Engineer: The target is a ricin B lectin domain-containing protein from Mycena.

Target sequence: MQLISNLSAAVTAATFLRILDFSKQNGFDLANGGCTDLTPVQSFAVAPVLNQRWTMTGGPTVFNIVSTCNTFLTYPGAQSGAIALRSQATTRSTATNWTVSLVNPAVSTGPWTIIDAVTNTALTSWDRHPDSALPDAPITLEERNATDTRQQFWFATF

Starting minibinder: MSKKIKKLLKKIEKLLEELKKEKGFDIVEIGNKIYKVYYEAKEEAKSLKEKIEVLKEIKDILYKHFDKLSPEAKEQVENLLRILRNQIVYLERI

A model of the two together, with the target as the first chain:
């Protein structure tokens, strides 16, 4: 697993990617590998499964993020009255734009923020609640917070 | 729970009855409508405790209708159930 330091090059190469939380222990996971609208995108322990394989299109700073089902990372309502705050990340059949930026431009490997520019909200990964038996946690859209490491991600080779 | 929230829960049941009758692309559209009604019901609830209660009621409604759904409709409702579960966990953290 190798950290990506040039997203545009990864897009050109059609590199298969992981999107990792700040700890690098969890990744964006397509729940049950679902290909239908409203399939949740969740924070889940890194594993060698296609649910955690992503590609990107576009650039150099605005991308579509594409699942193994060729569906697009989004949130419910993004196209019909976007209510982003506290929404669960999901996938759907049509593209959503994400602004992807280095937290520190001097450190090319990341971490990165992933922003919905329309609502100015940031993808935010949550840890499992310590009292929960569930193996996964939500990825939500939250108010931007530059020091919140839950909004800081790494791109790595799948 | 408020009279308005109870109306929204009844609307979800109506949409689930429609979902049982539909095939193909309309399943996705009805799933999106159920999501919007869930969101409105959650926002109408005033306290954190009431929001969690509303989400648990919606989960119970989806569960009640689940067995009679086509496989395609079951997949849509499973997506909604996972969203509800994740939101309950989220709300319990704040």
């Amino acid at each position: 697993m190798q950290l990506i330091s040039n997203l545009s090059a990864a897009v050109t190469a059609a590199t298969f990617l992981r999107i990792l939380d700040f700890s690098k222990q969890n990744g964006f996971d397509l729940a049950n590998g679902g290909c239908t609208d409203l399939t949740p995108v969740q924070s889940f322990a890194v594993a060698p499964v296609l649910n955690q394989r992503w590609t990107m299109t576009g650039g150099p700073t605005v991308f579509n993020i594409v699942s193994t089902c060729n569906t697009f990372l989004t949130y419910p309502g993004a196209q019909s009255g976007a209510i982003a705050l506290r929404s669960q990340a999901t996938t759907r059949s049509t593209a959503t734009n994400w602004t992807v930026s280095l937290v520190n431009p001097a450190v090319s490997t990341g971490p990165w923020t992933i922003i919905d520019a329309v609502t100015n909200t940031a993808l935010t990964s949550w840890d499992r609640h310590p009292d929960s038996a569930l193996p996964d946690a939500p990825i939500t859209l939250e108010e931007r917070n530059a020091t919140d490491t839950r909004q800081q991600f790494w791109f790595a080779t799948f | 729970m408020s009279k308005k929230i109870k109306k929204l829960l009844k609307k979800i049941e109506k949409l689930l009855e429609e979902l049982k009758k539909e095939k193909g692309f309309d399943i996705v559209e009805i799933g999106n409508k159920i999501y919007k009604v869930y969101y409105e019901a959650k926002e109408e609830a005033k306290s954190l405790k009431e929001k969690i209660e509303v989400l648990k009621e919606i989960k119970d409604i989806l569960y009640k209708h689940f067995d009679k759904l086509s496989p395609e409709a079951k997949e849509q409702v499973e997506n909604l159930l996972r969203i509800l579960r994740n939101q309950i966990v989220y709300l319990e953290r704040i």

Analyst: All structures and binding effects discussed here are inferred by computation, and none is measured.

Engineer: What does I83L do, in the binder's fourth helix?

Analyst: It is level with the starting design by the score. Isoleucine rests against target L38, while leucine also reaches P40, Q88 and T90 and hydrogen-bonds to Q88 through its backbone. However, binder N86 loses its own bond to Q88, so the changes may cancel. The parent sequence keeps I83.

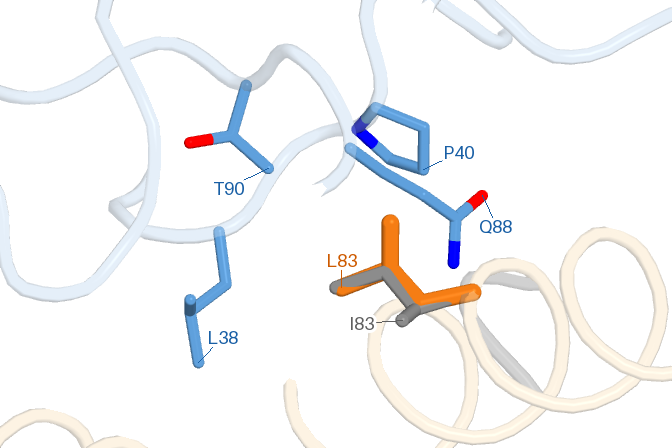
I83L with target L38, P40, Q88 and T90, showing the old side chain in gray, the new one in orange and target residues in blue. Throughout, dashed lines are the polar contacts of just the one model drawn; some don't hold up in repeat predictions, and the text doesn't count them.

Engineer: What about Y35R/N86A/Q87T?

Analyst: That is far inferior by the score and is dropped. In the parent sequence, Y35 on helix 2 lies against target L38 and P76. On helix 4, N86 hydrogen-bonds to target Q88 and Q87 to the backbone of target R86. The variant has no reliably predicted placement. Losing a ring and two amides together could explain that, but no single replacement can be blamed.

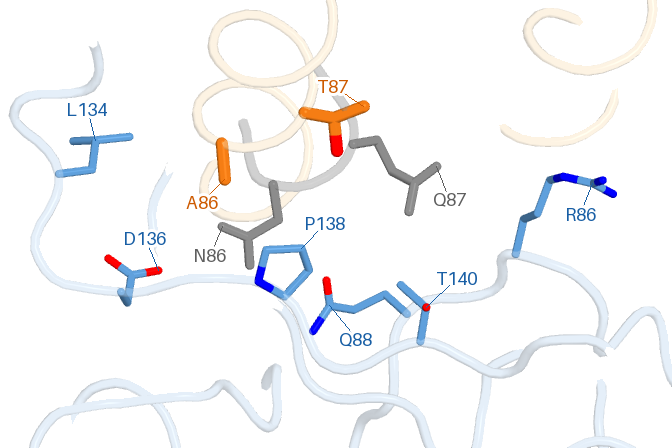
N86A/Q87T laid onto the earlier design's pose, with target R86, Q88, L134, D136, P138 and T140.

Engineer: How does K4M/K7D/V89L fare?

Analyst: It is far superior by the score and becomes the parent sequence. Positions 4 and 7, on helix 1, make no lasting target contact before or after. On helix 4, V89 only grazes target H129 and L134, whereas leucine settles against H129 and S132 and forms a backbone hydrogen bond to H129. Binder Y90 also engages H129. A better fit to that loop is plausible, though the helix 1 replacements, which make the binder less positive, may contribute.

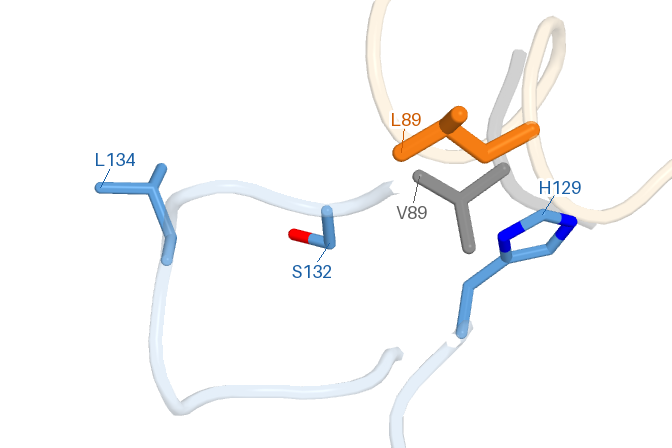
V89L with target H129, S132 and L134.

Engineer: What happens with Y39N/I94P?

Analyst: The pair is superior by the score, so both carry forward. Y39 on helix 2 touches target I83 and bonds to the backbone of target L85, and asparagine gives up both contacts. At the binder's C terminus, I94 just brushes target R86, while proline makes a backbone hydrogen bond to target R150. The backbones of binder L91 and R93 also gain bonds to R86. Proline's rigidity may steady the tail, but its effect can't be separated from that of Y39N.

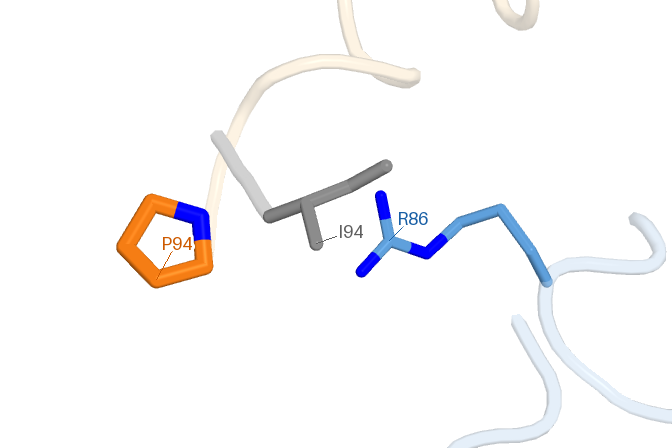
I94P with target R86.

Engineer: And R93Y, in that tail?

Analyst: By the score it is far inferior, and arginine stays. R93 lies against target W126 and H129 and bonds to R86 through its backbone. Tyrosine has only a backbone bond to H129, and distant contacts go too, including binder Q76's bond to target T36. A long, flexible, positive side chain may suit this spot better than a ring.

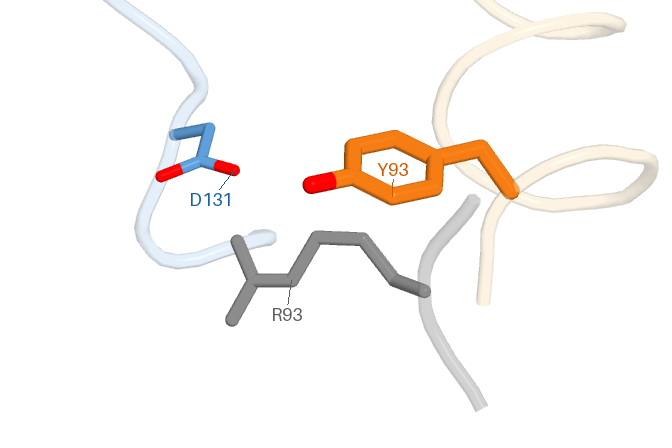
R93Y with target D131, the old binder laid onto the new pose.

Engineer: What does E78R bring on helix 4?

Analyst: The result is essentially unchanged by the score, so the parent sequence stands. Neither glutamate nor arginine holds a contact with the target, which probably explains why reversing the charge matters so little. Binder I83 regains a contact with target L38, without apparent benefit.

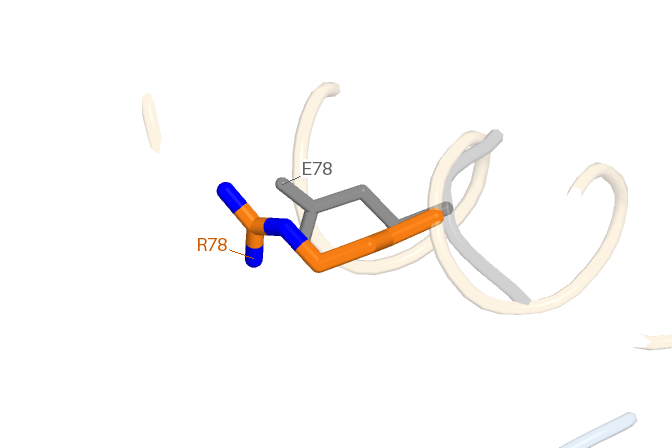
E78R, with no target residue near enough to draw.

Engineer: Where does N32H/Y35L/Q87L land?

Analyst: It lands far inferior by the score and isn't kept. N32 on helix 2 hydrogen-bonds to target D37, while histidine rests on L38 instead. Leucine at 35 still touches target L38 and P76. Leucine at 87 has no polar group to replace glutamine's bond to the target R86 backbone, and binder Q76 loses its bond to T36. The missing hydrogen bonds are likely contributors, though their shares are unknown.

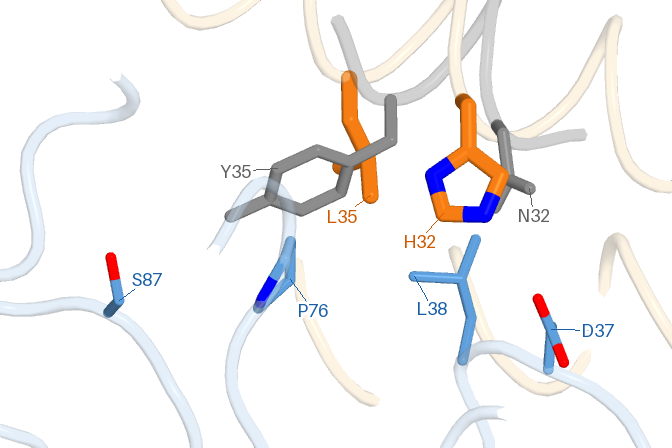
Y35L and N32H with target D37, L38, P76 and S87.

Engineer: What comes of G31K/N79T/N86Q?

Analyst: This set is far inferior by the score and is discarded. Binder G31 on helix 2 skims target L38, so lysine may be crowded there. N79 bonds to target T36 and sits against L38 and P40, while N86 bonds to Q88 and touches P138. Threonine shortens one polar side chain and glutamine lengthens the other. The variant's position on the target is too uncertain to show which change matters.

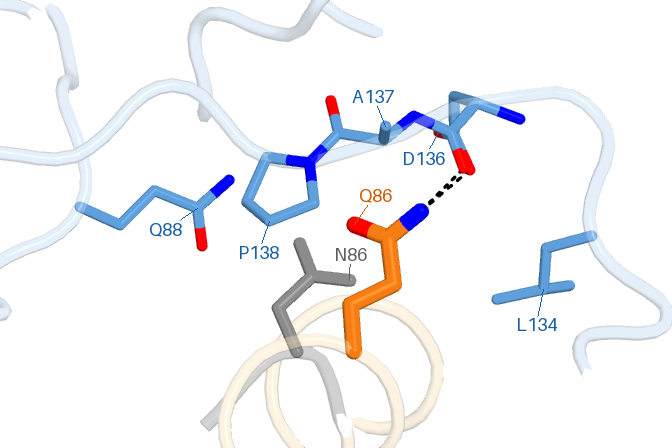
N86Q with target Q88, L134, D136, A137 and P138.

Engineer: How about V37M, on helix 2?

Analyst: The score puts it far inferior, so valine remains. Neither residue makes sustained contact with the target, and the contacts don't explain the drop. The longer methionine might disturb the binder's own packing, but that is conjecture.

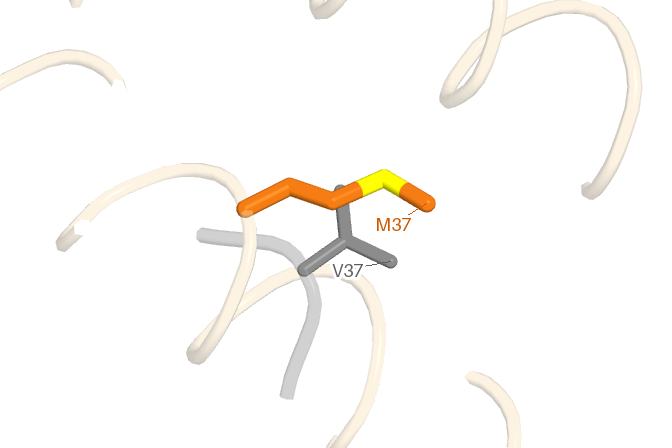
V37M, with no target residue within drawing range.

Engineer: What does R93H do?

Analyst: It is inferior by the score, and R93 is retained. Histidine still touches target H129 but loses W126 and the backbone bond to R86. Binder L91 and P94 also lose their backbone bonds to target R86 and R150. As with tyrosine, a ring seems to hold the tail less well than arginine does.

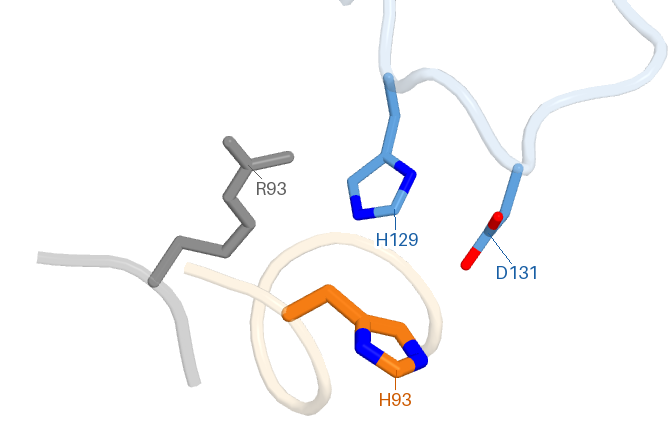
R93H with target H129 and D131, the old binder laid onto the new pose.

Engineer: How does I83Y/Y90I compare?

Analyst: It is far inferior by the score, and neither replacement survives. Tyrosine at 83 keeps contact with target Q88, adds a backbone bond to it and reaches T90. Y90, also on helix 4, lies against target W126, H129 and P138 and bonds to the H129 backbone. Isoleucine keeps W126 and P138 and adds others, including Q88 and T140, but loses H129 entirely. That loss or the bulk at 83 could be responsible, and touching more residues doesn't compensate.

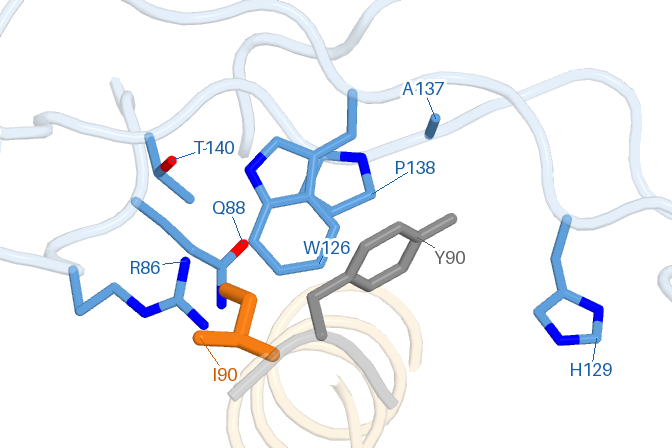
Y90I with target R86, Q88, W126, H129, A137, P138 and T140.

Engineer: What is the outcome of E75D/L91K/P94V?

Analyst: Far inferior by the score, so the parent sequence holds. Position 75 on helix 4 hardly meets target T36 with either acid. At that helix's end, lysine at 91 forms a salt bridge with target E142, but the backbone bond to R86 disappears. Valine at 94 loses proline's bond to target R150, and binder Q76 and Q87 lose bonds to target T36 and R86. The new charge pair apparently can't offset the combined losses.

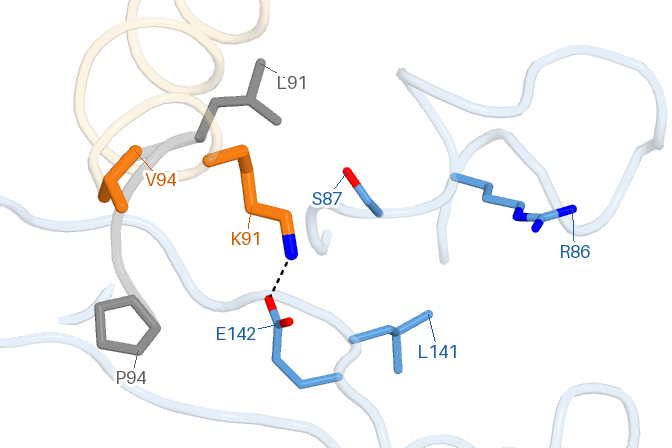
L91K and P94V with target R86, S87, L141 and E142.

Engineer: And Y35F/E75D/L91F?

Analyst: This combination is far inferior by the score and is set aside. Phenylalanine at 35 keeps target L38 and P76, and aspartate at 75 has no stable contact. Phenylalanine at 91 leans on target R86 without the backbone bond. Binder V28 and N32 lose their contacts with target D37, and Q76 its bond to T36. The hold on that loop seems to loosen, though no one replacement is isolated as the cause.

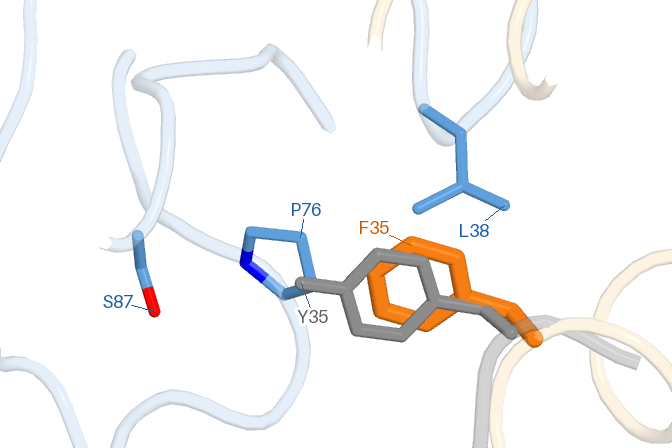
Y35F with target L38, P76 and S87.

Engineer: What does L89Y give?

Analyst: A design that is inferior by the score, so it isn't adopted. Tyrosine keeps leucine's contacts with target H129 and S132 and extends to D131, but the backbone bond to H129 goes. The large ring may fit this loop less comfortably than an aliphatic side chain.

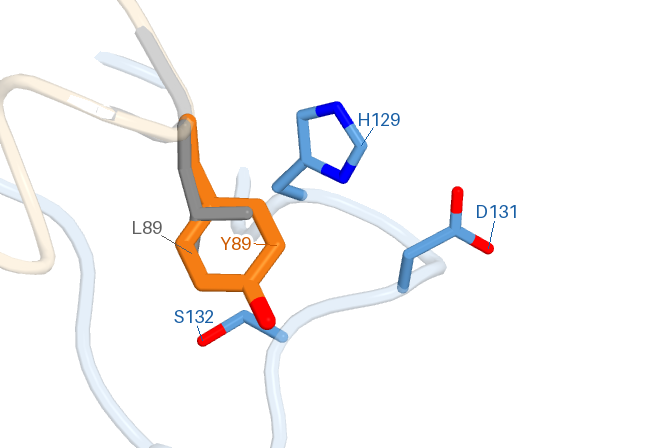
L89Y with target H129, D131 and S132.

Engineer: How does N79Q/E92H turn out?

Analyst: By the score it is inferior, leaving the parent sequence in place. The longer glutamine still rests on target L38 and P40 and adds T39, but loses asparagine's hydrogen bond to T36. Binder Q76 loses its T36 bond as well. In the tail, position 92 merely trades a faint contact with target R86 for one with H129. The T36 losses look the likelier cause, although E92H isn't ruled out.

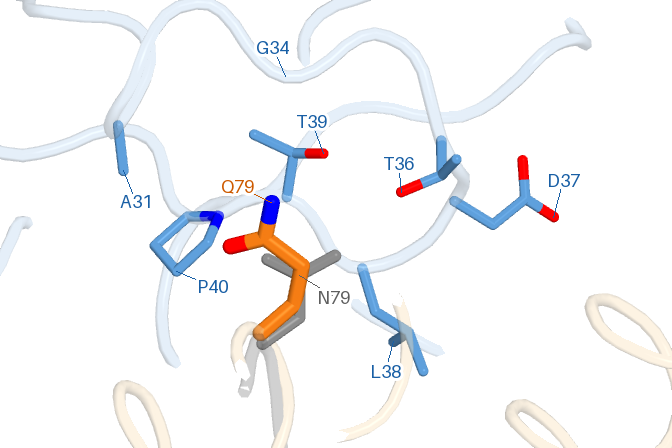
N79Q with target A31, G34, T36, D37, L38, T39 and P40.

Engineer: What about L89I?

Analyst: It is superior by the score and becomes the parent sequence. Isoleucine keeps contact with target H129 and S132. Like tyrosine, it lacks the backbone bond to H129, so that bond alone can't explain their different outcomes. Nearby, binder Q87 and the I83 backbone take over bonding to target Q88 from N86, and L91 settles against target R86. Isoleucine's branching may seat helix 4 a little differently.

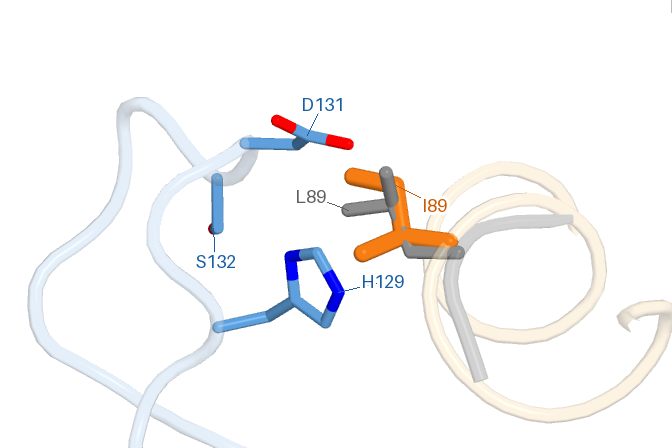
L89I with target H129, D131 and S132.

Engineer: Which design is best overall?

Analyst: The one from that round, carrying K4M/K7D/Y39N/V89I/I94P. It is far superior to the start by the score, and its interface is predicted with confidence.

Final sequence: MSKMIKDLLKKIEKLLEELKKEKGFDIVEIGNKIYKVYNEAKEEAKSLKEKIEVLKEIKDILYKHFDKLSPEAKEQVENLLRILRNQIIYLERP

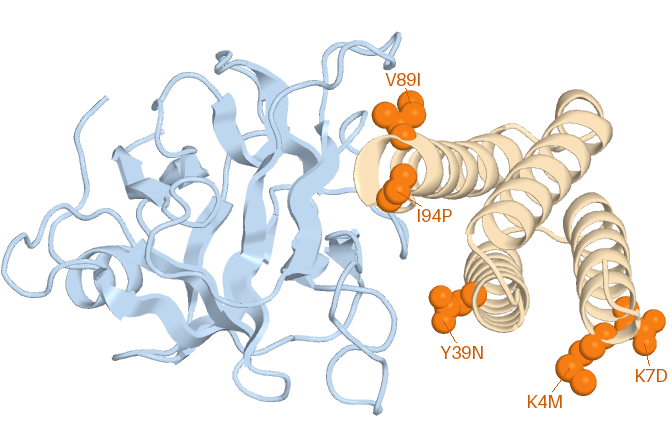
The whole final complex, with the target in pale blue, the binder in pale orange and side chains that differ from the start as orange spheres.

Engineer: So what does this target want from a binder?

Analyst: The predictions favor an interface carried by helix 4, with support from helix 2. Binder amides at Q76, N79 and N32 hydrogen-bond to target T36 and D37, Y35 covers L38 and P76, and the positive R82 pairs with D136. Further along, binder N86 rests on target P138, Q87 bonds to Q88, and L91 lies against R86 and W126. The target's H129 loop is best met by a medium aliphatic residue at 89, preferably isoleucine, with tyrosine at 90. Arginine is favored at 93, where it pairs with target D131 in the final model.

The predictions disfavor tyrosine at 89, tyrosine or histidine at 93, and methionine at 37, even though that position makes no steady target contact. Replacing the interface amides or Y35, Y90, L91 and P94 also looks risky, but that evidence comes only from combined replacements.